An arginine on a helix, beside a loop that begins with histidine, proline and threonine, marks the site where a nanobody is modelled against a DUF2442 domain-containing protein from Comamonadaceae. All structures and effects described here come from computation, and none has been measured.

Target: MTAGQSTITAVTALADGVLQLTFADGETVRVDVKPIIGRHPTLRELADPAVFSRAAVGEWGGTVTWGADALELAADNLRARAAQ

Starting nanobody: QVQLQESGGGLVQAGGSLRLSCAASGSISSIKDMGWYRQAPGKQRELVAHSTSAGRKYYADSVKGRFTISRDNAKNTVYLQMNSLKPEDTAVYYCNALVTIGVGRNKDYWGQGTQVTVSS

A model of the two together, with the target as the first chain:
């Protein structure tokens, strides 16, 4: 595992709790994050489509961020989930 | 790398008790939300007990009054005290947690599971 393998260069919030992520190596994946949001009240604001739609590439491309305090998901964790 | 490791499962007679532990290892800042889930053969994985970062607790109706979830944040460990066990509690028990690294880098992890078997 290298730091560059899970670096994202783009994120798009799609309908129904899905993120589309583009990684620095060119791979694009879709990840349904509804189960993660559903299990964790810390993430409950992400269930609101208006909040979810603001998804952006976080610092160094290591996260997806929604701008509010502590509302980031690690790109490597999301990539691992998409490969399952 | 973060890992969640369950322990404390085993064979117990009906009416008995077990205490499950789930320890988070690796470089983490905190465990936020966490829960215990169980899966019996041929069934879907179901929520048993959940604890939010603020300490709010939720239990499945089938375990209310018998099971207690708790945590020790200093040890990055969460517990499930299981009393008055019944044969229908037989399942593999999994922990799941939202783990934070730094301020906001959240990761969702599952443990490998621990078997609980309650004999009649």
């Amino acid at each position: 595992m290298t730091a560059g393998q899970s670096t994202i260069t783009a994120v798009t919030a799609l309908a129904d709790g899905v993120l589309q992520l583009t990684f620095a190596d060119g791979e694009t994946v879709r990840v349904d994050v509804k189960p993660i949001i559903g299990r964790h009240p810390t993430l409950r604001e992400l269930a609101d489509p208006a909040v979810f739609s603001r998804a952006a590439v976080g610092e160094w491309g290591g996260t997806v961020t929604w701008g509010a305090d502590a509302l980031e998901l690690a790109a490597d964790n999301l990539r691992a989930r998409a490969a399952q | 790398q973060v890992q969640l490791q369950e322990s404390g499962g085993g064979l117990v007679q009906a009416g008995g008790s077990l205490r499950l532990s789930c320890a988070a290892s690796g470089s983490i800042s905190s465990i936020k939300d966490m829960g215990w889930y169980r899966q019996a053969p041929g069934k879907q994985r179901e929520l048993v007990a959940h604890s939010t970062s603020a300490g709010r607790k939720y239990y499945a109706d089938s375990v209310k009054g018998r099971f207690t979830i708790s945590r020790d944040n200093a040890k990055n460990t969460v517990y499930l005290q299981m009393n008055s066990l019944k044969p229908e509690d037989t399942a593999v028990y999994y922990c799941n947690a939202l783990v934070t690294i730094g301020v906001g880098r959240n990761k969702d992890y599952w443990g490998q599971g621990t078997q609980v078997t309650v004999s009649s």

Residues are numbered sequentially along each chain, without an antibody numbering scheme. The arginine is the target's R39, and the nanobody's Y37, H50, N96, D108 and W110 gather around it. CDR1 meets the target's H40–T42 loop, while CDR3 runs along its E72–A74 strand. Every mutation is in the nanobody, and each mutant is compared with the parent, the best design up to that point.

## Mutant 1

What does K32E/D33N/K107R do? In CDR1, K32 grazes the target's T42, while D33 packs against H40, P41 and T42 and hydrogen-bonds to the threonine's side chain and backbone. In CDR3, K107 lies against A74 and N77 and forms a salt bridge with D76.

Predicted affinity falls sharply, and no reliable pose emerges. Removing the charge from D33 may weaken its hydrogen bonds, but the three mutations cannot be judged separately.

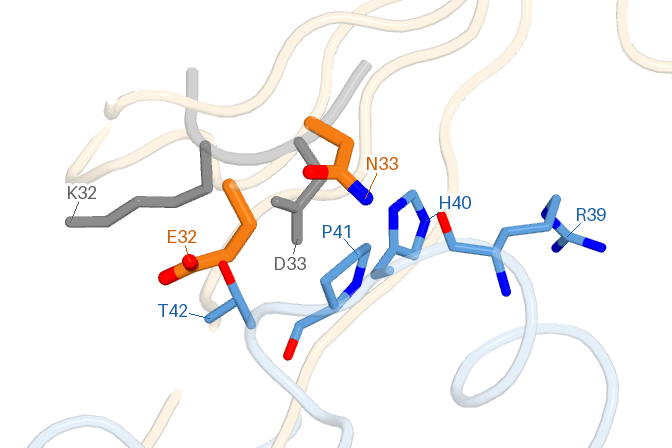
D33N and K32E are laid onto the parent's pose near the target's R39–T42, with old side chains gray, new ones orange and target residues blue. Dashes in these pictures mark polar contacts in a single prediction; the discussion ignores those that don't recur across predictions.

## Mutant 2

How does G104W/N106S/D108W fare? Within CDR3, G104 brushes the target's E72, and N106 hydrogen-bonds to the backbone of A70, E72 and A74. D108 forms salt bridges with R39 and R81, hydrogen-bonds to H40, packs against I36 and reaches N77 through its backbone.

The combination is computed to be highly unfavorable, with no dependable placement on the target. Tryptophan cannot replace the aspartate's salt bridges, which is one plausible cause.

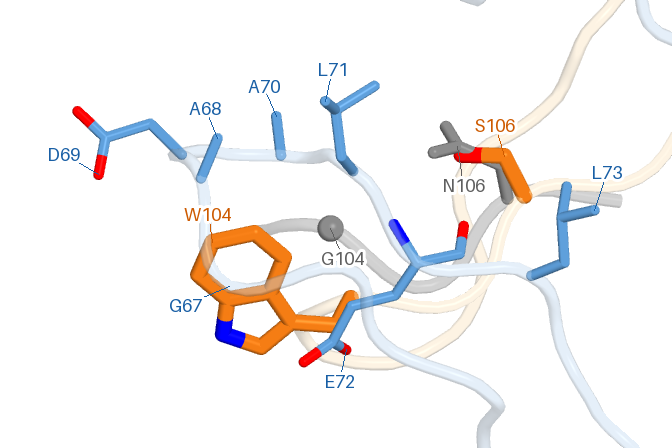
G104W and N106S are overlaid on the parent's pose beside the target's G67–L73.

## Mutant 3

What follows from D33E/G104Y? D33 holds the target's H40–T42 loop, and G104 hardly reaches E72.

The predicted effect is strongly negative. E33 keeps the hydrogen bonds to T42 but loses contact with P41, Y104 rests on E72, and the nanobody's N96 now packs against R39. The longer acid may fit the loop poorly, though these modest shifts do not explain so large a loss.

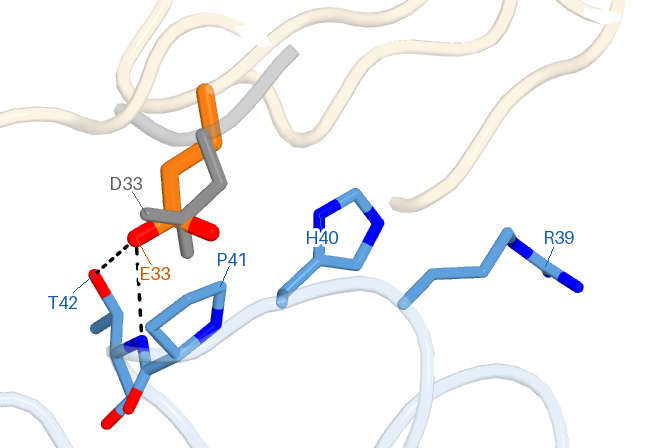
D33E is shown with the target's R39, H40, P41 and T42.

## Mutant 4

What happens with T52V, which exchanges a hydroxyl for a methyl in CDR2? T52 packs against the target's P41.

The mutation is expected to reduce affinity. V52 still touches P41, but the nanobody's R56 comes close to the like-charged R44 of the target, and its R105 loses contact with T63. A polar residue may suit position 52 better, although the direct contact offers no clear explanation.

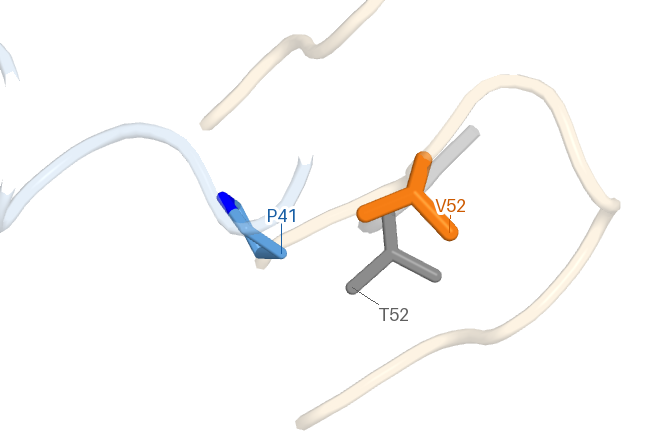
T52V is shown beside the target's P41.

## Mutant 5

What is the effect of G104S? The glycine has no side chain and only skims the target's E72.

Predicted affinity rises, and this mutant becomes the parent. S104 packs against E72 and hydrogen-bonds to it, while the nanobody's S53 gains a hydrogen bond to T42. The hydroxyl probably helps by giving the target's carboxylate a partner.

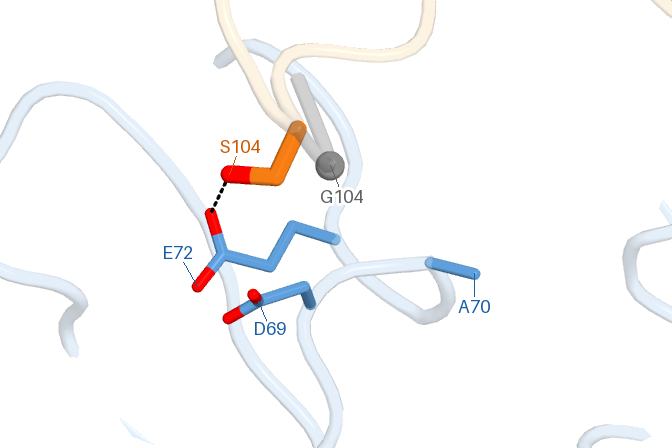
G104S is shown with the target's D69, A70 and E72.

## Mutant 6

How does D108E/Y109R compare? D108 pairs with the target's R39 and R81, whereas Y109 makes only glancing contact with N77.

Predicted affinity is essentially unchanged, so the parent stays. E108 preserves the salt bridges and hydrogen bonds, and R109 finds no lasting partner. Elsewhere in the nanobody, R105 gains contact with A74 and N96 loses its hydrogen bond to R39. Position 108 seems to accept a longer side chain that remains acidic.

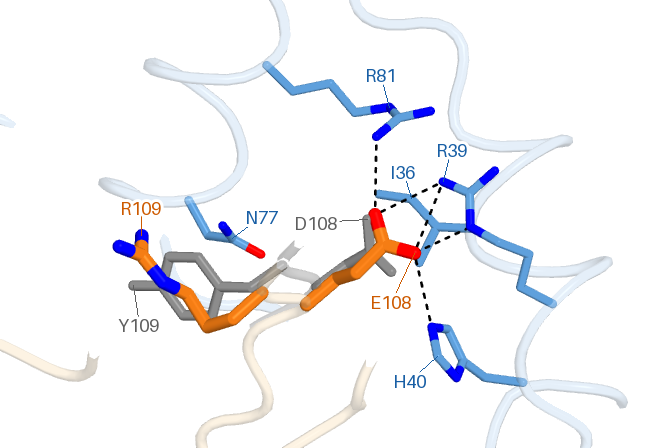
D108E and Y109R are shown near the target's I36, R39, H40, N77 and R81.

## Mutant 7

What comes of N96L/D108R? Both original CDR3 residues engage the target's R39 and H40, N96 through hydrogen bonds and D108 through a salt bridge and a hydrogen bond.

The pair is expected to reduce affinity greatly, and the pose becomes uncertain. Leucine's side chain cannot hydrogen-bond, and R108 would bring positive charge toward the target's arginines. Either could be responsible.

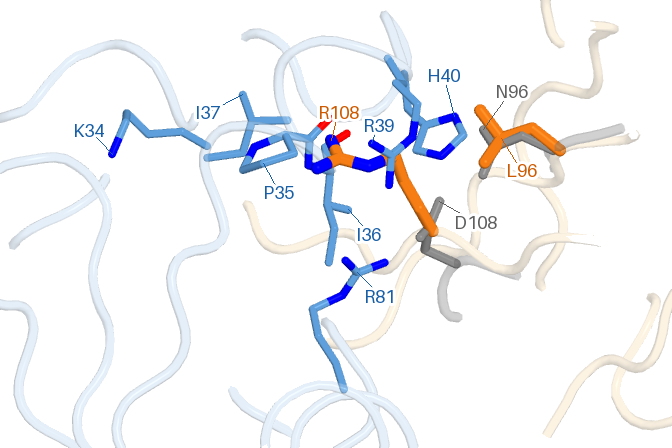
D108R and N96L are superimposed on the parent's pose near the target's K34–I37, R39, H40 and R81.

## Mutant 8

What do the two CDR3 tyrosines of V103Y/R105Y do? V103 has no consistent contact with the target, and R105 lies against T63.

The predicted effect is neutral, and neither mutation is kept. Y103 also stays out of steady contact, while Y105 spreads over G62, T63 and A74. The added packing brings no evident benefit, suggesting that this edge of the interface is permissive.

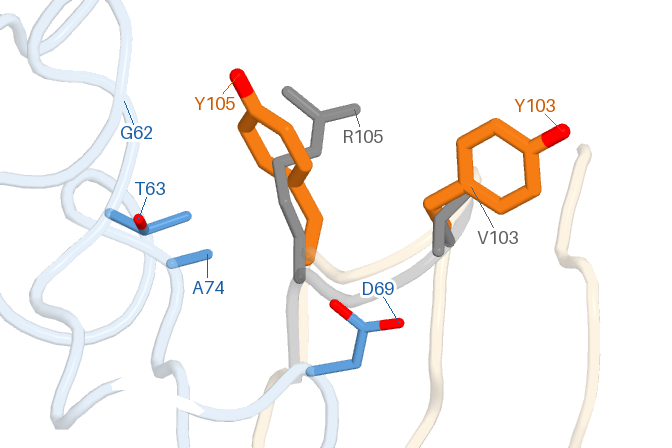
R105Y and V103Y are shown with the target's G62, T63, D69 and A74.

## Mutant 9

Where does S104T/D108K/Y109N lead? S104 hydrogen-bonds to the target's E72, D108 bridges R39 and R81, and Y109 grazes N77.

Predicted affinity falls steeply, with no trustworthy model of the complex. Threonine retains a hydroxyl and Y109 has little contact to lose, so charge reversal at 108 is the likeliest cause, though it is not isolated.

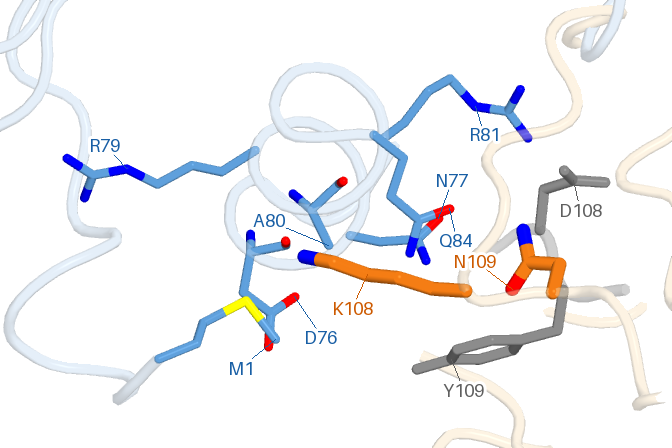
D108K and Y109N are laid onto the parent's pose near target residues including D76, N77 and R81.

## Mutant 10

What results from S104R/Y109G? The serine hydrogen-bonds to the target's E72, and the tyrosine lies just within reach of N77.

This pair is computed to be favorable, and both mutations pass into the new parent. R104 packs against E72 and forms a salt bridge with it, while G109 makes no stable contact. The charge pairing is a plausible source of the gain, but removing the tyrosine may also contribute.

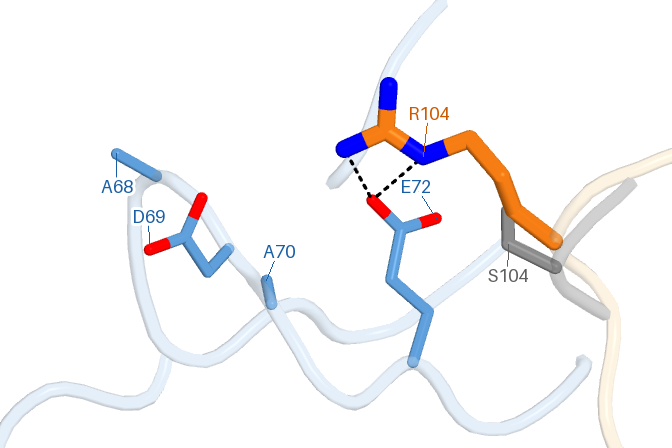
S104R is shown with the target's A68, D69, A70 and E72.

## Mutant 11

How does A97S/R104I/D108I perform? A97 in CDR3 lightly touches the target's H40, R104 pairs with E72, and D108 pairs with R39.

The predicted effect is heavily negative, and no convincing pose is found. The isoleucines remove salt bridges at separate parts of the site, probably leaving charged target groups without partners.

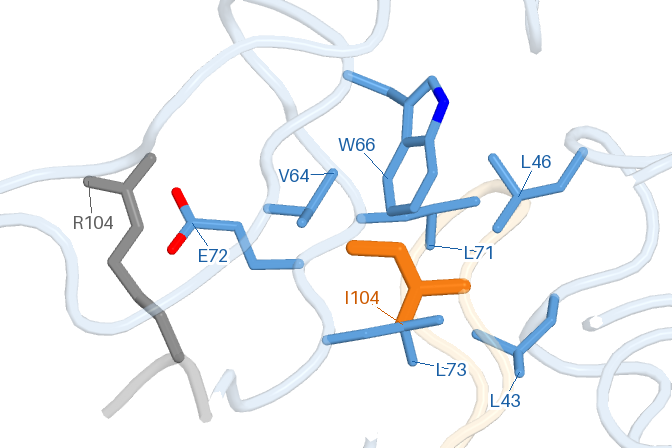
R104I is overlaid on the parent's pose near target residues including L71, E72 and L73.

## Mutant 12

What about A97Q/D108T? A97 is at the margin of the target's H40, while D108 engages I36, R39, H40 and N77.

Computed affinity drops a long way, and the nanobody has no well-defined placement. Threonine is polar but cannot offset the charge of R39. The larger glutamine might also crowd its surroundings.

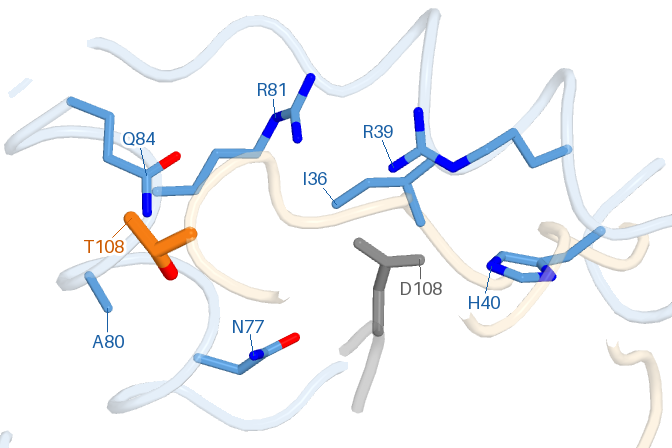
D108T is superimposed on the parent's pose near target residues including R39, H40 and R81.

## Mutant 13

What does D33R/N96H/D108T bring? D33 hydrogen-bonds to the target's T42, N96 sits by R39 and H40 in the starting model, and D108 forms a salt bridge with R39.

These mutations are computed to be very unfavorable and yield no credible pose. Losing both acids while adding an arginine probably suits this basic part of the target poorly, although the individual shares are unknown.

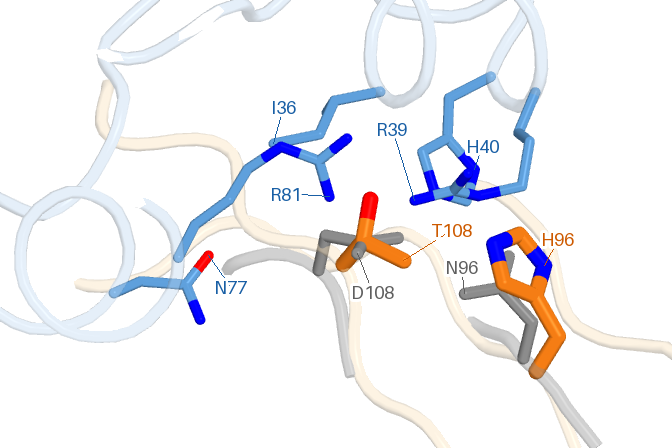
D108T and N96H are laid onto the parent's pose with the target's I36, R39, H40, N77 and R81.

## Mutant 14

What does D108G do alone? The aspartate packs against the target's I36, pairs with R39 and hydrogen-bonds to H40 and N77.

Predicted affinity falls drastically, and the pose is no longer reliable. This single mutation shows that the modelled interface depends on D108. Since glutamate is tolerated in mutant 6, the carboxylate is probably what matters.

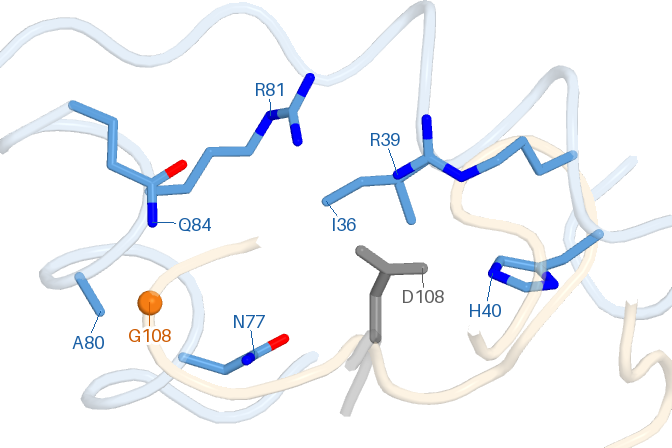
D108G is overlaid on the parent's pose near target residues including I36, R39, H40 and R81.

## Mutant 15

And D33V alone? D33 rests against the target's H40 and P41 and hydrogen-bonds to T42.

A large reduction in affinity is expected, with no secure placement of the nanobody. Valine is similar in size but cannot accept those hydrogen bonds. Together with the mutants carrying asparagine and glutamate here, this suggests that both charge and reach matter, though those mutants have other changes too.

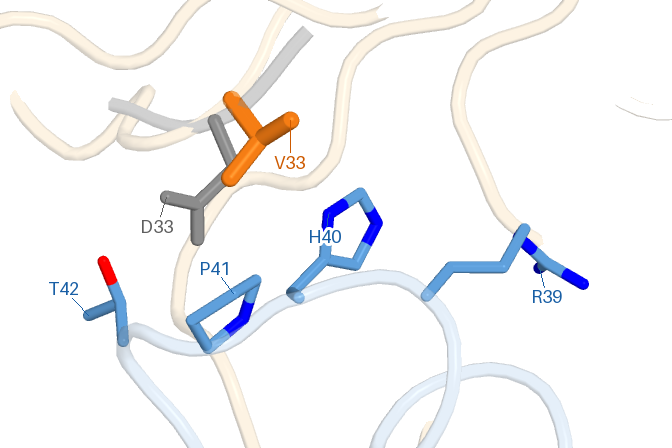
D33V is superimposed on the parent's pose beside the target's R39–T42.

## Mutant 16

How does D108W behave by itself? It puts a large aromatic ring in place of the acid that contacts the target's I36, R39 and H40.

The predicted effect is severely negative, again without a dependable pose. Neither removing the side chain nor enlarging it to a ring works in these models, which points to the missing negative charge. This mutation alone could account for the result of mutant 2.

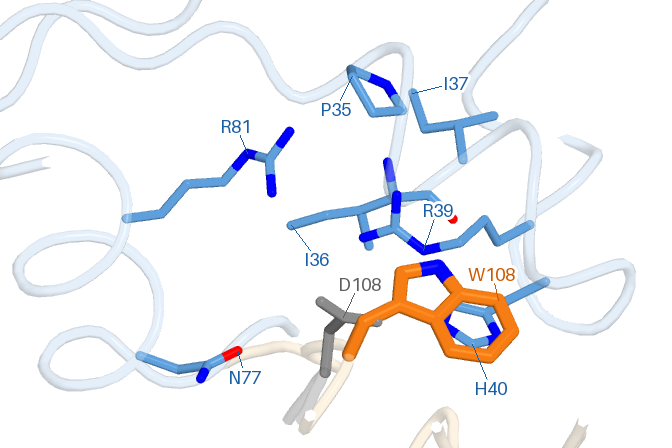
D108W is laid onto the parent's pose near target residues including I36, R39, H40 and R81.

## Mutant 17

What is the result of T52D/L98Y/K107Y? T52 touches the target's P41, and L98 in CDR3 packs against H40, T42 and L43. K107 lies on A74 and N77 and forms a salt bridge with D76.

The combination is expected to enhance affinity, and all three mutations enter the parent. D52 keeps the P41 contact. Y98 retains the leucine's packing, extends to L73 and hydrogen-bonds to the backbone of A70. Y107 packs along A74, D76 and N77, with a hydrogen bond to D76 replacing the salt bridge.

The nanobody's R104 also gains a salt bridge with D69, and its R105 hydrogen-bonds to the backbone of G62. The tyrosines plausibly help by combining broad packing with a polar tip, but no single mutation can take the credit.

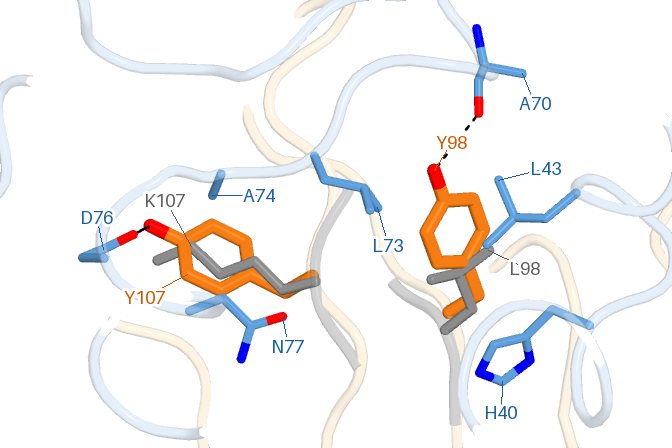
L98Y and K107Y are shown with the target's H40, L43, A70, L73, A74, D76 and N77.

## Mutant 18

What happens with D33Y/Y98W/N106I? D33 hydrogen-bonds to the target's T42, and Y98 packs among H40, T42, L43 and L73 while bonding to A70. N106 makes hydrogen bonds along the backbone of D69, E72 and A74.

Predicted affinity falls far below the parent's, and no firm pose is obtained. Each mutation removes a group that forms hydrogen bonds, and the larger rings may not fit. The earlier result for D33V makes position 33 a likely contributor.

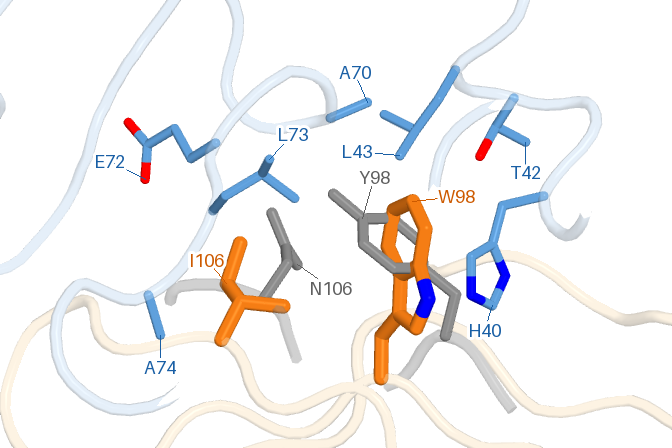
Y98W and N106I are shown with the target's H40, T42, L43, A70 and E72–A74.

## The resulting design

Mutant 17 is the best design overall. It differs from the start by T52D/L98Y/G104R/K107Y/Y109G, has a confidently modelled interface, and is predicted to bind much more strongly.

Final nanobody: QVQLQESGGGLVQAGGSLRLSCAASGSISSIKDMGWYRQAPGKQRELVAHSDSAGRKYYADSVKGRFTISRDNAKNTVYLQMNSLKPEDTAVYYCNAYVTIGVRRNYDGWGQGTQVTVSS

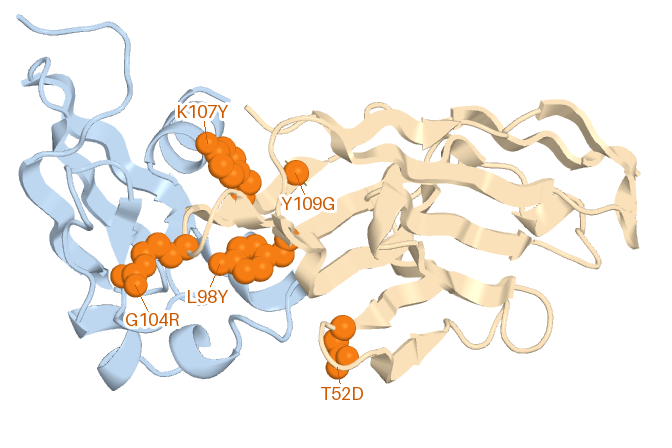
The whole final complex is shown with the target pale blue, the nanobody pale orange and the side chains that differ from the start as orange spheres.

## What the target wants

The predictions favor an acid at nanobody position 108, facing the target's R39, H40 and R81, and aspartate at 33 to hold the H40–T42 loop. Glutamate appears acceptable at 108. The nanobody's Y37, H50 and W110 complete the contacts around R39, and its N106 bonds to the E72–A74 strand. The first three are never varied, and N106 changes only in combinations.

Opposite the target's acidic D69 and E72, position 104 does well with a hydrogen-bond donor, and the best design uses arginine. Tyrosines at 98 and 107 with aspartate at 52 are favored as a set, while positions 103, 105 and 109 appear more flexible.

The models argue against neutral or positive residues at 108, replacing D33, and valine at 52. Across this site, added bulk is not predicted to make up for losing the key acidic contacts.